Mutating a nanobody against a Fusarium transferase

The target is a transferase-family protein, or possibly one domain of it, from the Fusarium fujikuroi species complex: MNEFNFKDLFIKHPEKPNLWLYMGRSNDIICLEDAQKLSPIETENMICAHPSVKGCVMIGNGQKFACLMVELKDDVPRDLGTIEGLRKGLGDIIDQADQNQLRRGYLRRDYIIIADPKRPLPRTEKGTISRRAALKRCEEEFVAFYRLKGEATVGVGQRTAERA

The starting nanobody, numbered sequentially like the target, is: QVQLQESGGGLVQAGGSLRLSCAASGRDVEIKFNGWFRQAPGKEREFVTAILISFLVTNYADSVKGRFTISRDNAKNTAYLQMNSLKPEDTAVYYCAGMTNLRKGNFLDMEYWGQGTQVTVSS

None of these binders has been made or tested; all structures and binding effects are predictions.

1. Q: What happens to predicted affinity when F33I/V57T enters the starting binder? A: It rises, making this design the incumbent. In CDR1, Ile33 gives up phenylalanine's contact with target Leu148 and only grazes Ala144. In CDR2, Thr57 keeps target Phe145 but trades Ile113 for Leu148. Either mutation could be responsible.

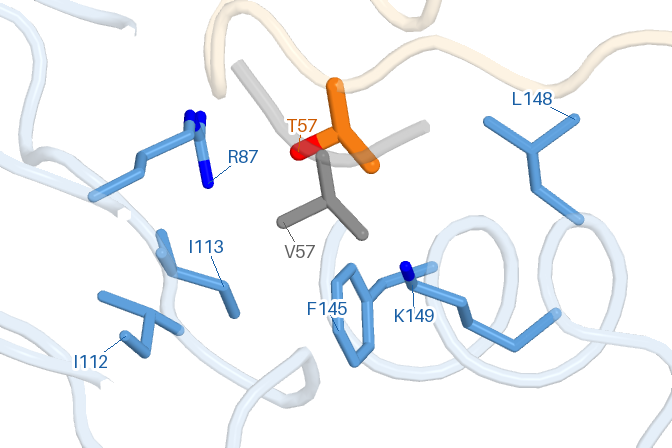
V57T near target Ile113, Phe145 and Leu148, with old side chains gray, new ones orange and target residues blue. In every panel, a dashed line is a polar contact in that particular model; the discussion ignores those that don't recur across predictions.

2. Q: Before I order L52M/L56E/R103L/F107M, is it predicted to hurt binding? A: Yes, badly, and no reliable bound structure emerges. The mutations disturb Leu52 against target Ala144 and Phe145, Leu56 beside target Arg87, and Phe107 against target Arg147 and Leu148. Leucine also cannot reproduce CDR3 Arg103's salt bridge to target Glu140.

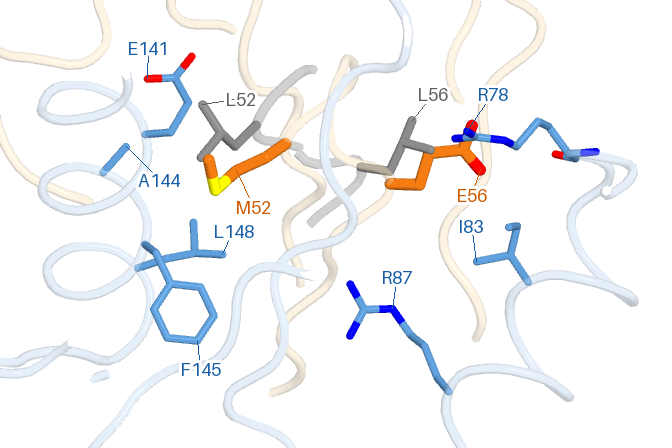
L52M/L56E near target Arg87, Ala144 and Phe145.

3. Q: Would N106D/F107P hurt the binder's modelled grip? A: No, it holds about steady, and the incumbent stays. In CDR3, previously unengaged position 106 gains a salt bridge to target Arg159, while Pro107 keeps target Arg147 and swaps Leu148 for Ala144. Lost backbone hydrogen bonds from binder Leu102 and Lys104 to Arg147 may offset the gain.

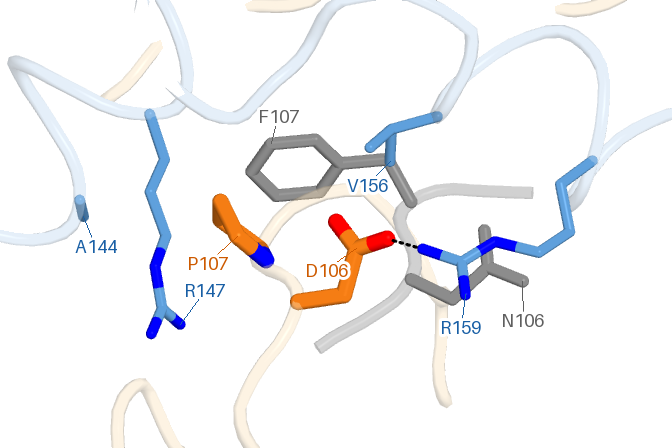
N106D/F107P near target Arg147 and Arg159, with the old binder laid onto the new pose.

4. Q: Would you expect L56E/L102A to loosen the hold? A: Yes, the predicted hold loosens. Glu56 only brushes target Arg87, losing leucine's backbone hydrogen bond. CDR3 Leu102 lies across target Glu140, Glu141 and Ala144, whereas the shorter alanine keeps only Glu140. The binder shifts, and its Lys32 replaces Arg103 as Glu140's salt-bridge partner.

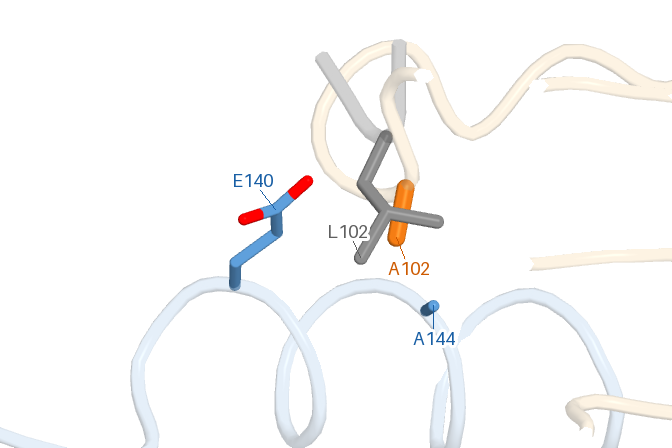
L102A near target Glu140 and Ala144, with the old binder laid onto the new pose.

5. Q: What happens to computed affinity with A50Y/L102K? A: It falls sharply, with no dependable docking. CDR2 Ala50 sits just within reach of target Leu148, where tyrosine may be too bulky. Lysine looks suited to target Glu140 and Glu141, but leucine's nonpolar contact there may matter more than charge.

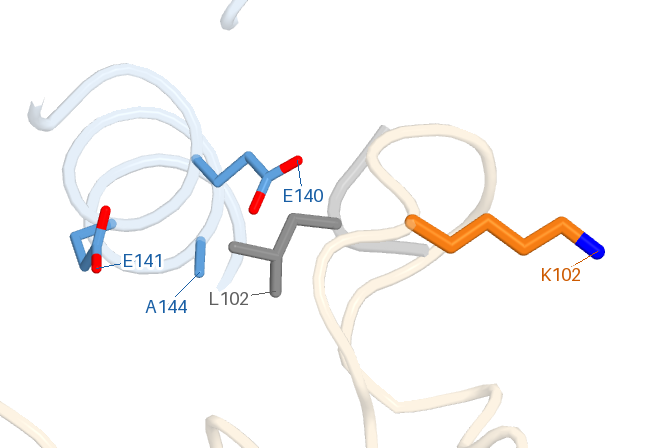
L102K near target Glu140, Glu141 and Ala144.

6. Q: Before T57F/L102R goes on the order sheet, does it hurt predicted binding? A: Yes, severely, leaving the binder's placement uncertain. A ring at 57 may crowd target Phe145 and Leu148, where threonine fits. A positive charge again replaces Leu102 beside the target's glutamates, though neither mutation is isolated.

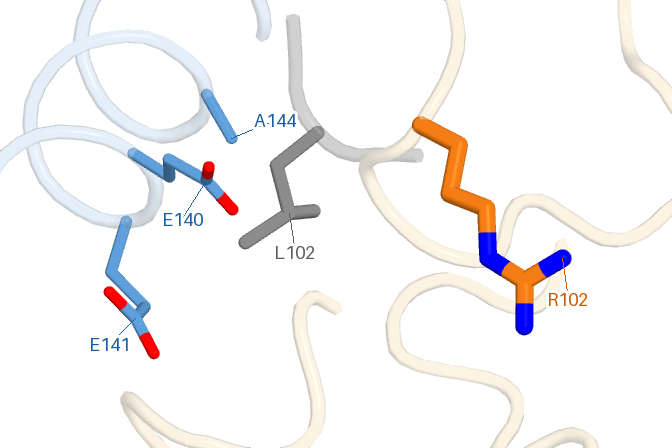
L102R near target Glu140, Glu141 and Ala144, with the variant laid onto the earlier pose.

7. Q: Would T57A/G105N/N106D/F107P hurt the predicted grip? A: No, it improves, and this becomes the incumbent. Ala57 and Pro107 release target Leu148, keeping Phe145 and Arg147 respectively. Asn105 gains a backbone hydrogen bond to Arg147 as binder Leu102 loses one, and binder Thr58 gains one to target Lys149. Asp106 has no steady partner. Since N106D/F107P alone is about neutral, T57A or G105N probably contributes.

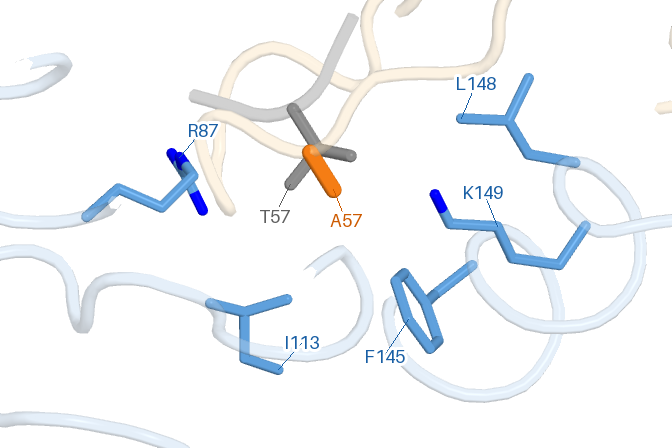
T57A near target Phe145, Leu148 and Lys149.

8. Q: Would you expect L56D/L102T to loosen the hold? A: Yes, the modelled hold weakens. Asp56 forms a salt bridge with target Arg87 but abandons leucine's contacts with Ile83 and Ile114. Thr102 retains only target Ala144. The binder shifts, and its Phe55 loses a backbone hydrogen bond to Ile114. The charge pair apparently cannot repay these losses.

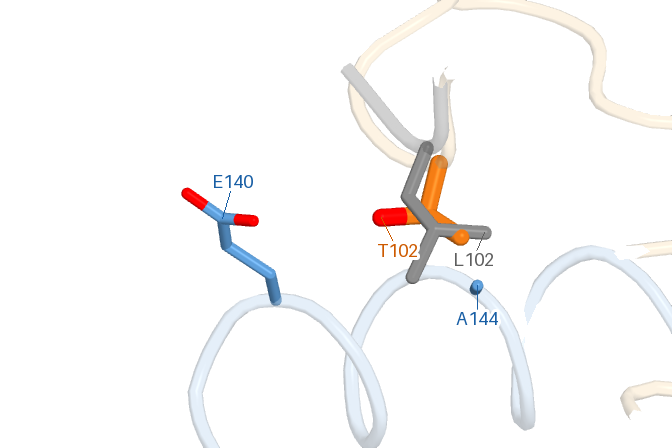
L102T near target Glu140 and Ala144, with the old binder laid onto the new pose.

9. Q: What does F55E/P107H do to predicted affinity? A: It drops steeply as the binder repositions. CDR2 Glu55 keeps the backbone bond to target Ile114 but loses the ring's contacts with Met69, Phe142 and Phe145, and probably repels nearby Glu141. His107 loses proline's contact with target Arg147.

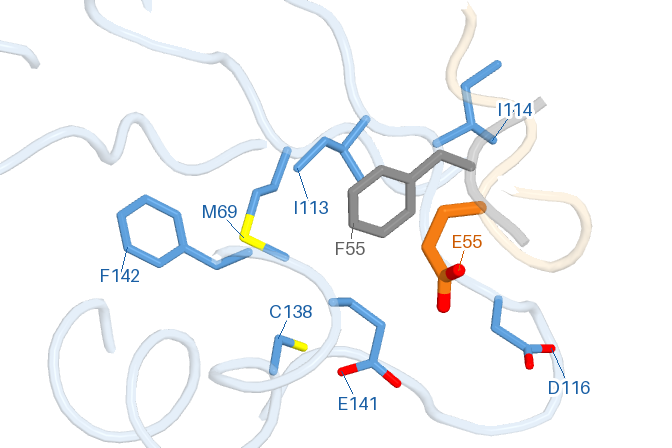
F55E near target Met69, Ile114, Glu141 and Phe142.

10. Q: Before I order F55V/N105G, is binding predicted to suffer? A: No, it benefits, giving a new incumbent. Val55 leaves target Met69, Phe142 and Phe145 but nestles against Ile113, Ile114 and Glu141, preserving the backbone bond. Binder Ile51 and Leu56 now reach target Leu80, and binder Ser54 meets target Asp116, so the smaller side chain may let CDR2 settle better. The restored Gly105, which only skims target Arg147, could also contribute.

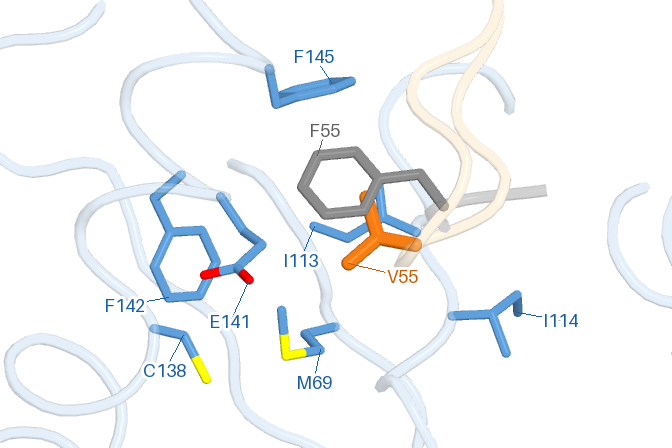
F55V near target Ile113, Ile114 and Glu141.

11. Q: Would V55N/L102M hurt the computed grip? A: Yes, it weakens. Polar Asn55 hardly reaches target Ile113 and loses the backbone bond to Ile114. Met102 keeps target Ala144 but trades Glu140 for Arg147. The binder shifts toward target Leu148, surrendering Leu80 and Asp116.

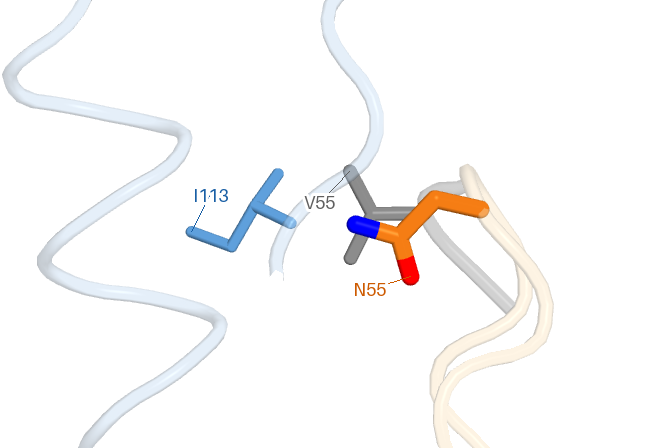
V55N near target Ile113, with the old binder laid onto the new pose.

12. Q: Would you expect A57P/L108I to loosen the hold? A: Yes, greatly, and no trustworthy complex is predicted. Proline may distort the backbone where Ala57 meets target Phe145. In CDR3, isoleucine's branching may spoil Leu108's fit against target Leu148.

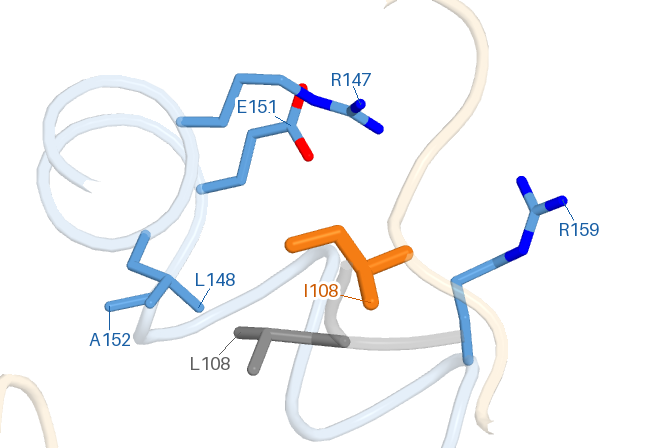
L108I near target Arg147, Leu148 and Ala152.

13. Q: What happens to modelled affinity with S54H/V55Q/D106Y/P107V? A: It falls. His54 still meets target Asp116, and Gln55 keeps the backbone bond to target Ile114 but no longer nestles against it. Tyr106 removes a negative charge near target Glu151, and Val107 moves from target Arg147 to Glu151. The shifted binder loses target Leu80, which may outweigh any relief from repulsion.

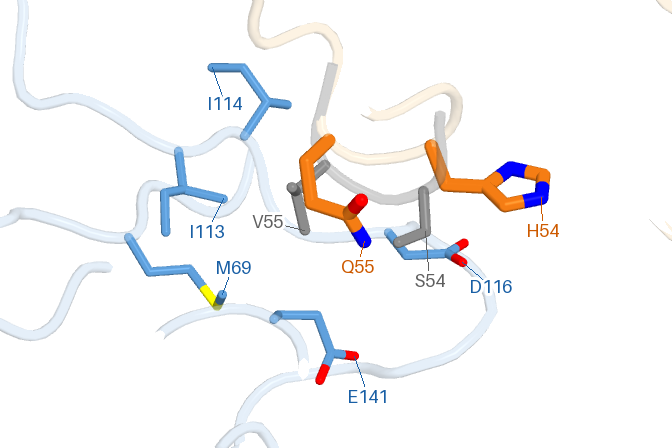
S54H/V55Q near target Ile113, Ile114 and Asp116.

14. Q: Before I order L52I/D109Y, does it hurt predicted binding? A: No, it is essentially neutral, and the incumbent stays. Ile52 preserves leucine's nonpolar contacts with target Ala144 and Phe145 and adds Leu148. CDR3 position 109 remains unengaged. The binder shifts and its Asn59 hydrogen-bonds to target Lys149, without evident benefit.

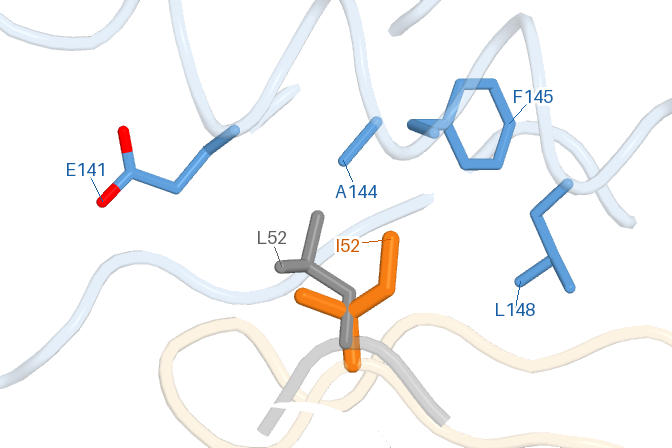
L52I near target Ala144, Phe145 and Leu148.

15. Q: Would V55F/A57V hurt the predicted grip? A: Yes, considerably. Both starting residues return: Phe55 regains target Met69 and Phe142, and Val57 adds target Ile113 to Phe145, while binder Ser54 loses target Asp116. These contacts do not explain so large a drop, though the combined bulk may strain CDR2.

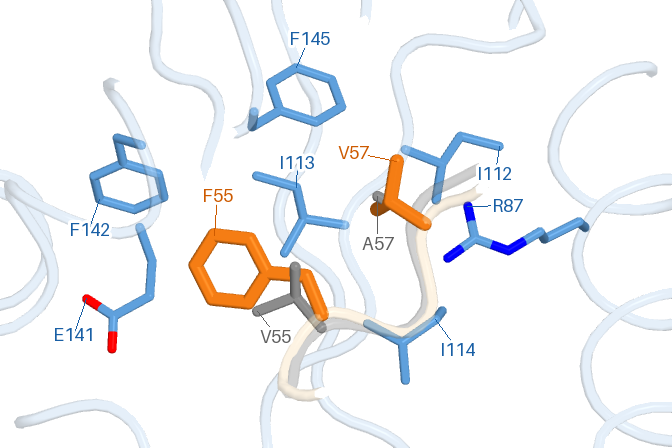
V55F/A57V near target Ile113, Phe142 and Phe145.

16. Q: Would you expect S54R/V55A/D109I/E111Y to loosen the hold? A: Yes, drastically in the prediction, with no convincing bound arrangement. Arginine may be too large for serine's place beside target Asp116, and alanine too small to replace valine against target Ile113 and Ile114. Binder Asp109 and Glu111 have no steady contacts to lose.

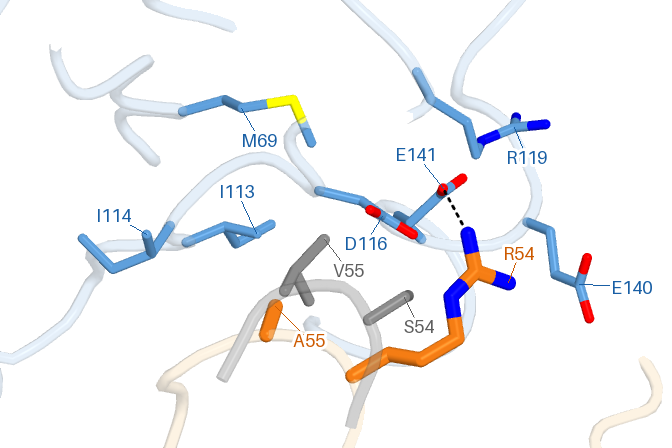
S54R/V55A near target Ile113, Ile114 and Asp116.

17. Q: What does S54E/R103H/L108V/D109W do to computed affinity? A: It plunges, and the docking is unresolved. Glu54 could repel target Asp116, mostly neutral histidine is a poor substitute in Arg103's salt bridge to target Glu140, and Val108 may fall short of target Leu148. Trp109 adds bulk at an unengaged position.

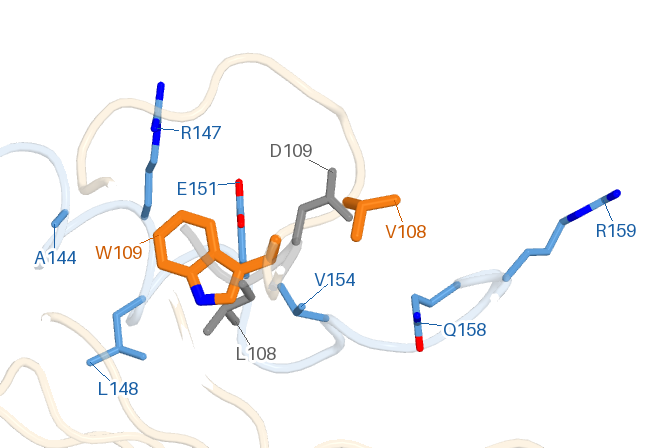
L108V/D109W near target Arg147, Leu148 and Arg159.

18. Q: Before I order S54G/A57L/R103Q/K104I, does predicted binding suffer? A: Yes, heavily, with no credible placement on the target. Glycine removes the side chain meeting target Asp116, Leu57 may crowd target Phe145, and glutamine cannot form a salt bridge with target Glu140. Binder Lys104 has no steady contact to lose.

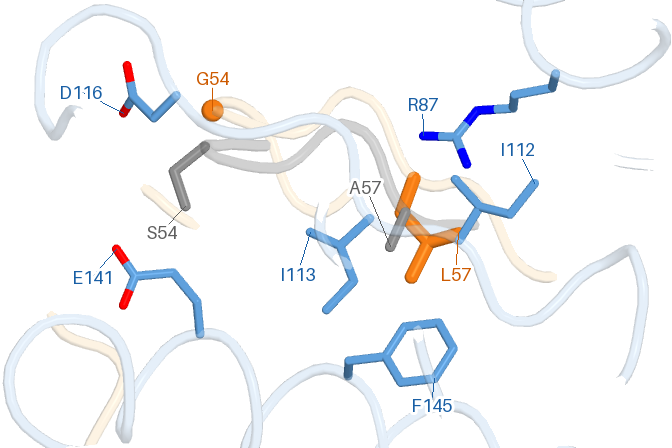
S54G/A57L near target Ile113, Asp116 and Phe145.

Design 10 is the best overall, predicted to bind far better than the start through a confidently modelled interface. It carries F33I/F55V/V57A/N106D/F107P: QVQLQESGGGLVQAGGSLRLSCAASGRDVEIKINGWFRQAPGKEREFVTAILISVLATNYADSVKGRFTISRDNAKNTAYLQMNSLKPEDTAVYYCAGMTNLRKGDPLDMEYWGQGTQVTVSS

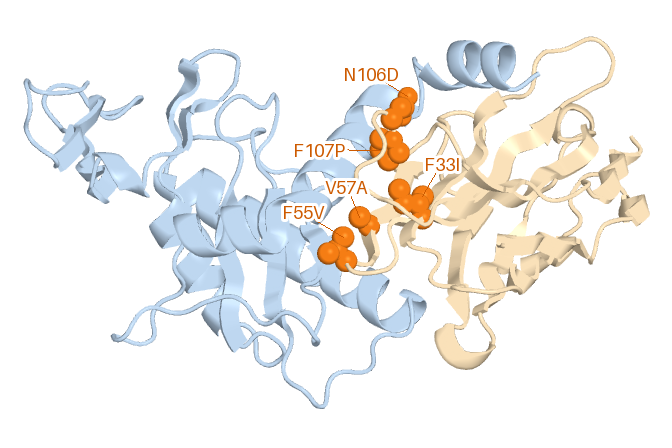
The final complex, with the target pale blue, the binder pale orange and side chains differing from the start as orange spheres.

What does this target want? Because mutations always come in groups, the preferences are inferred. The predictions favor a compact, largely nonpolar CDR2: valine at 55 against target Ile113 and Ile114, with its backbone bond intact, and a small residue, alanine, at 57 against Phe145. Binder Ile51 and Leu56 cover target Leu80, leucine or isoleucine at 52 covers Ala144 and Phe145, and serine at 54 meets Asp116. Binder Thr58 and Asn59 add hydrogen bonds at target Lys149 and Leu148.

In CDR3, the predictions favor Leu102 against target Glu140 and Ala144, Arg103 paired with Glu140, and Leu108 against Leu148, with proline tolerated at 107 beside Arg147. They disfavor polar residues at 55, acids at 56, bulk or proline at 57, and replacing Leu102 or Arg103. Above all, they discourage trading a snug nonpolar contact for a tempting charge pair.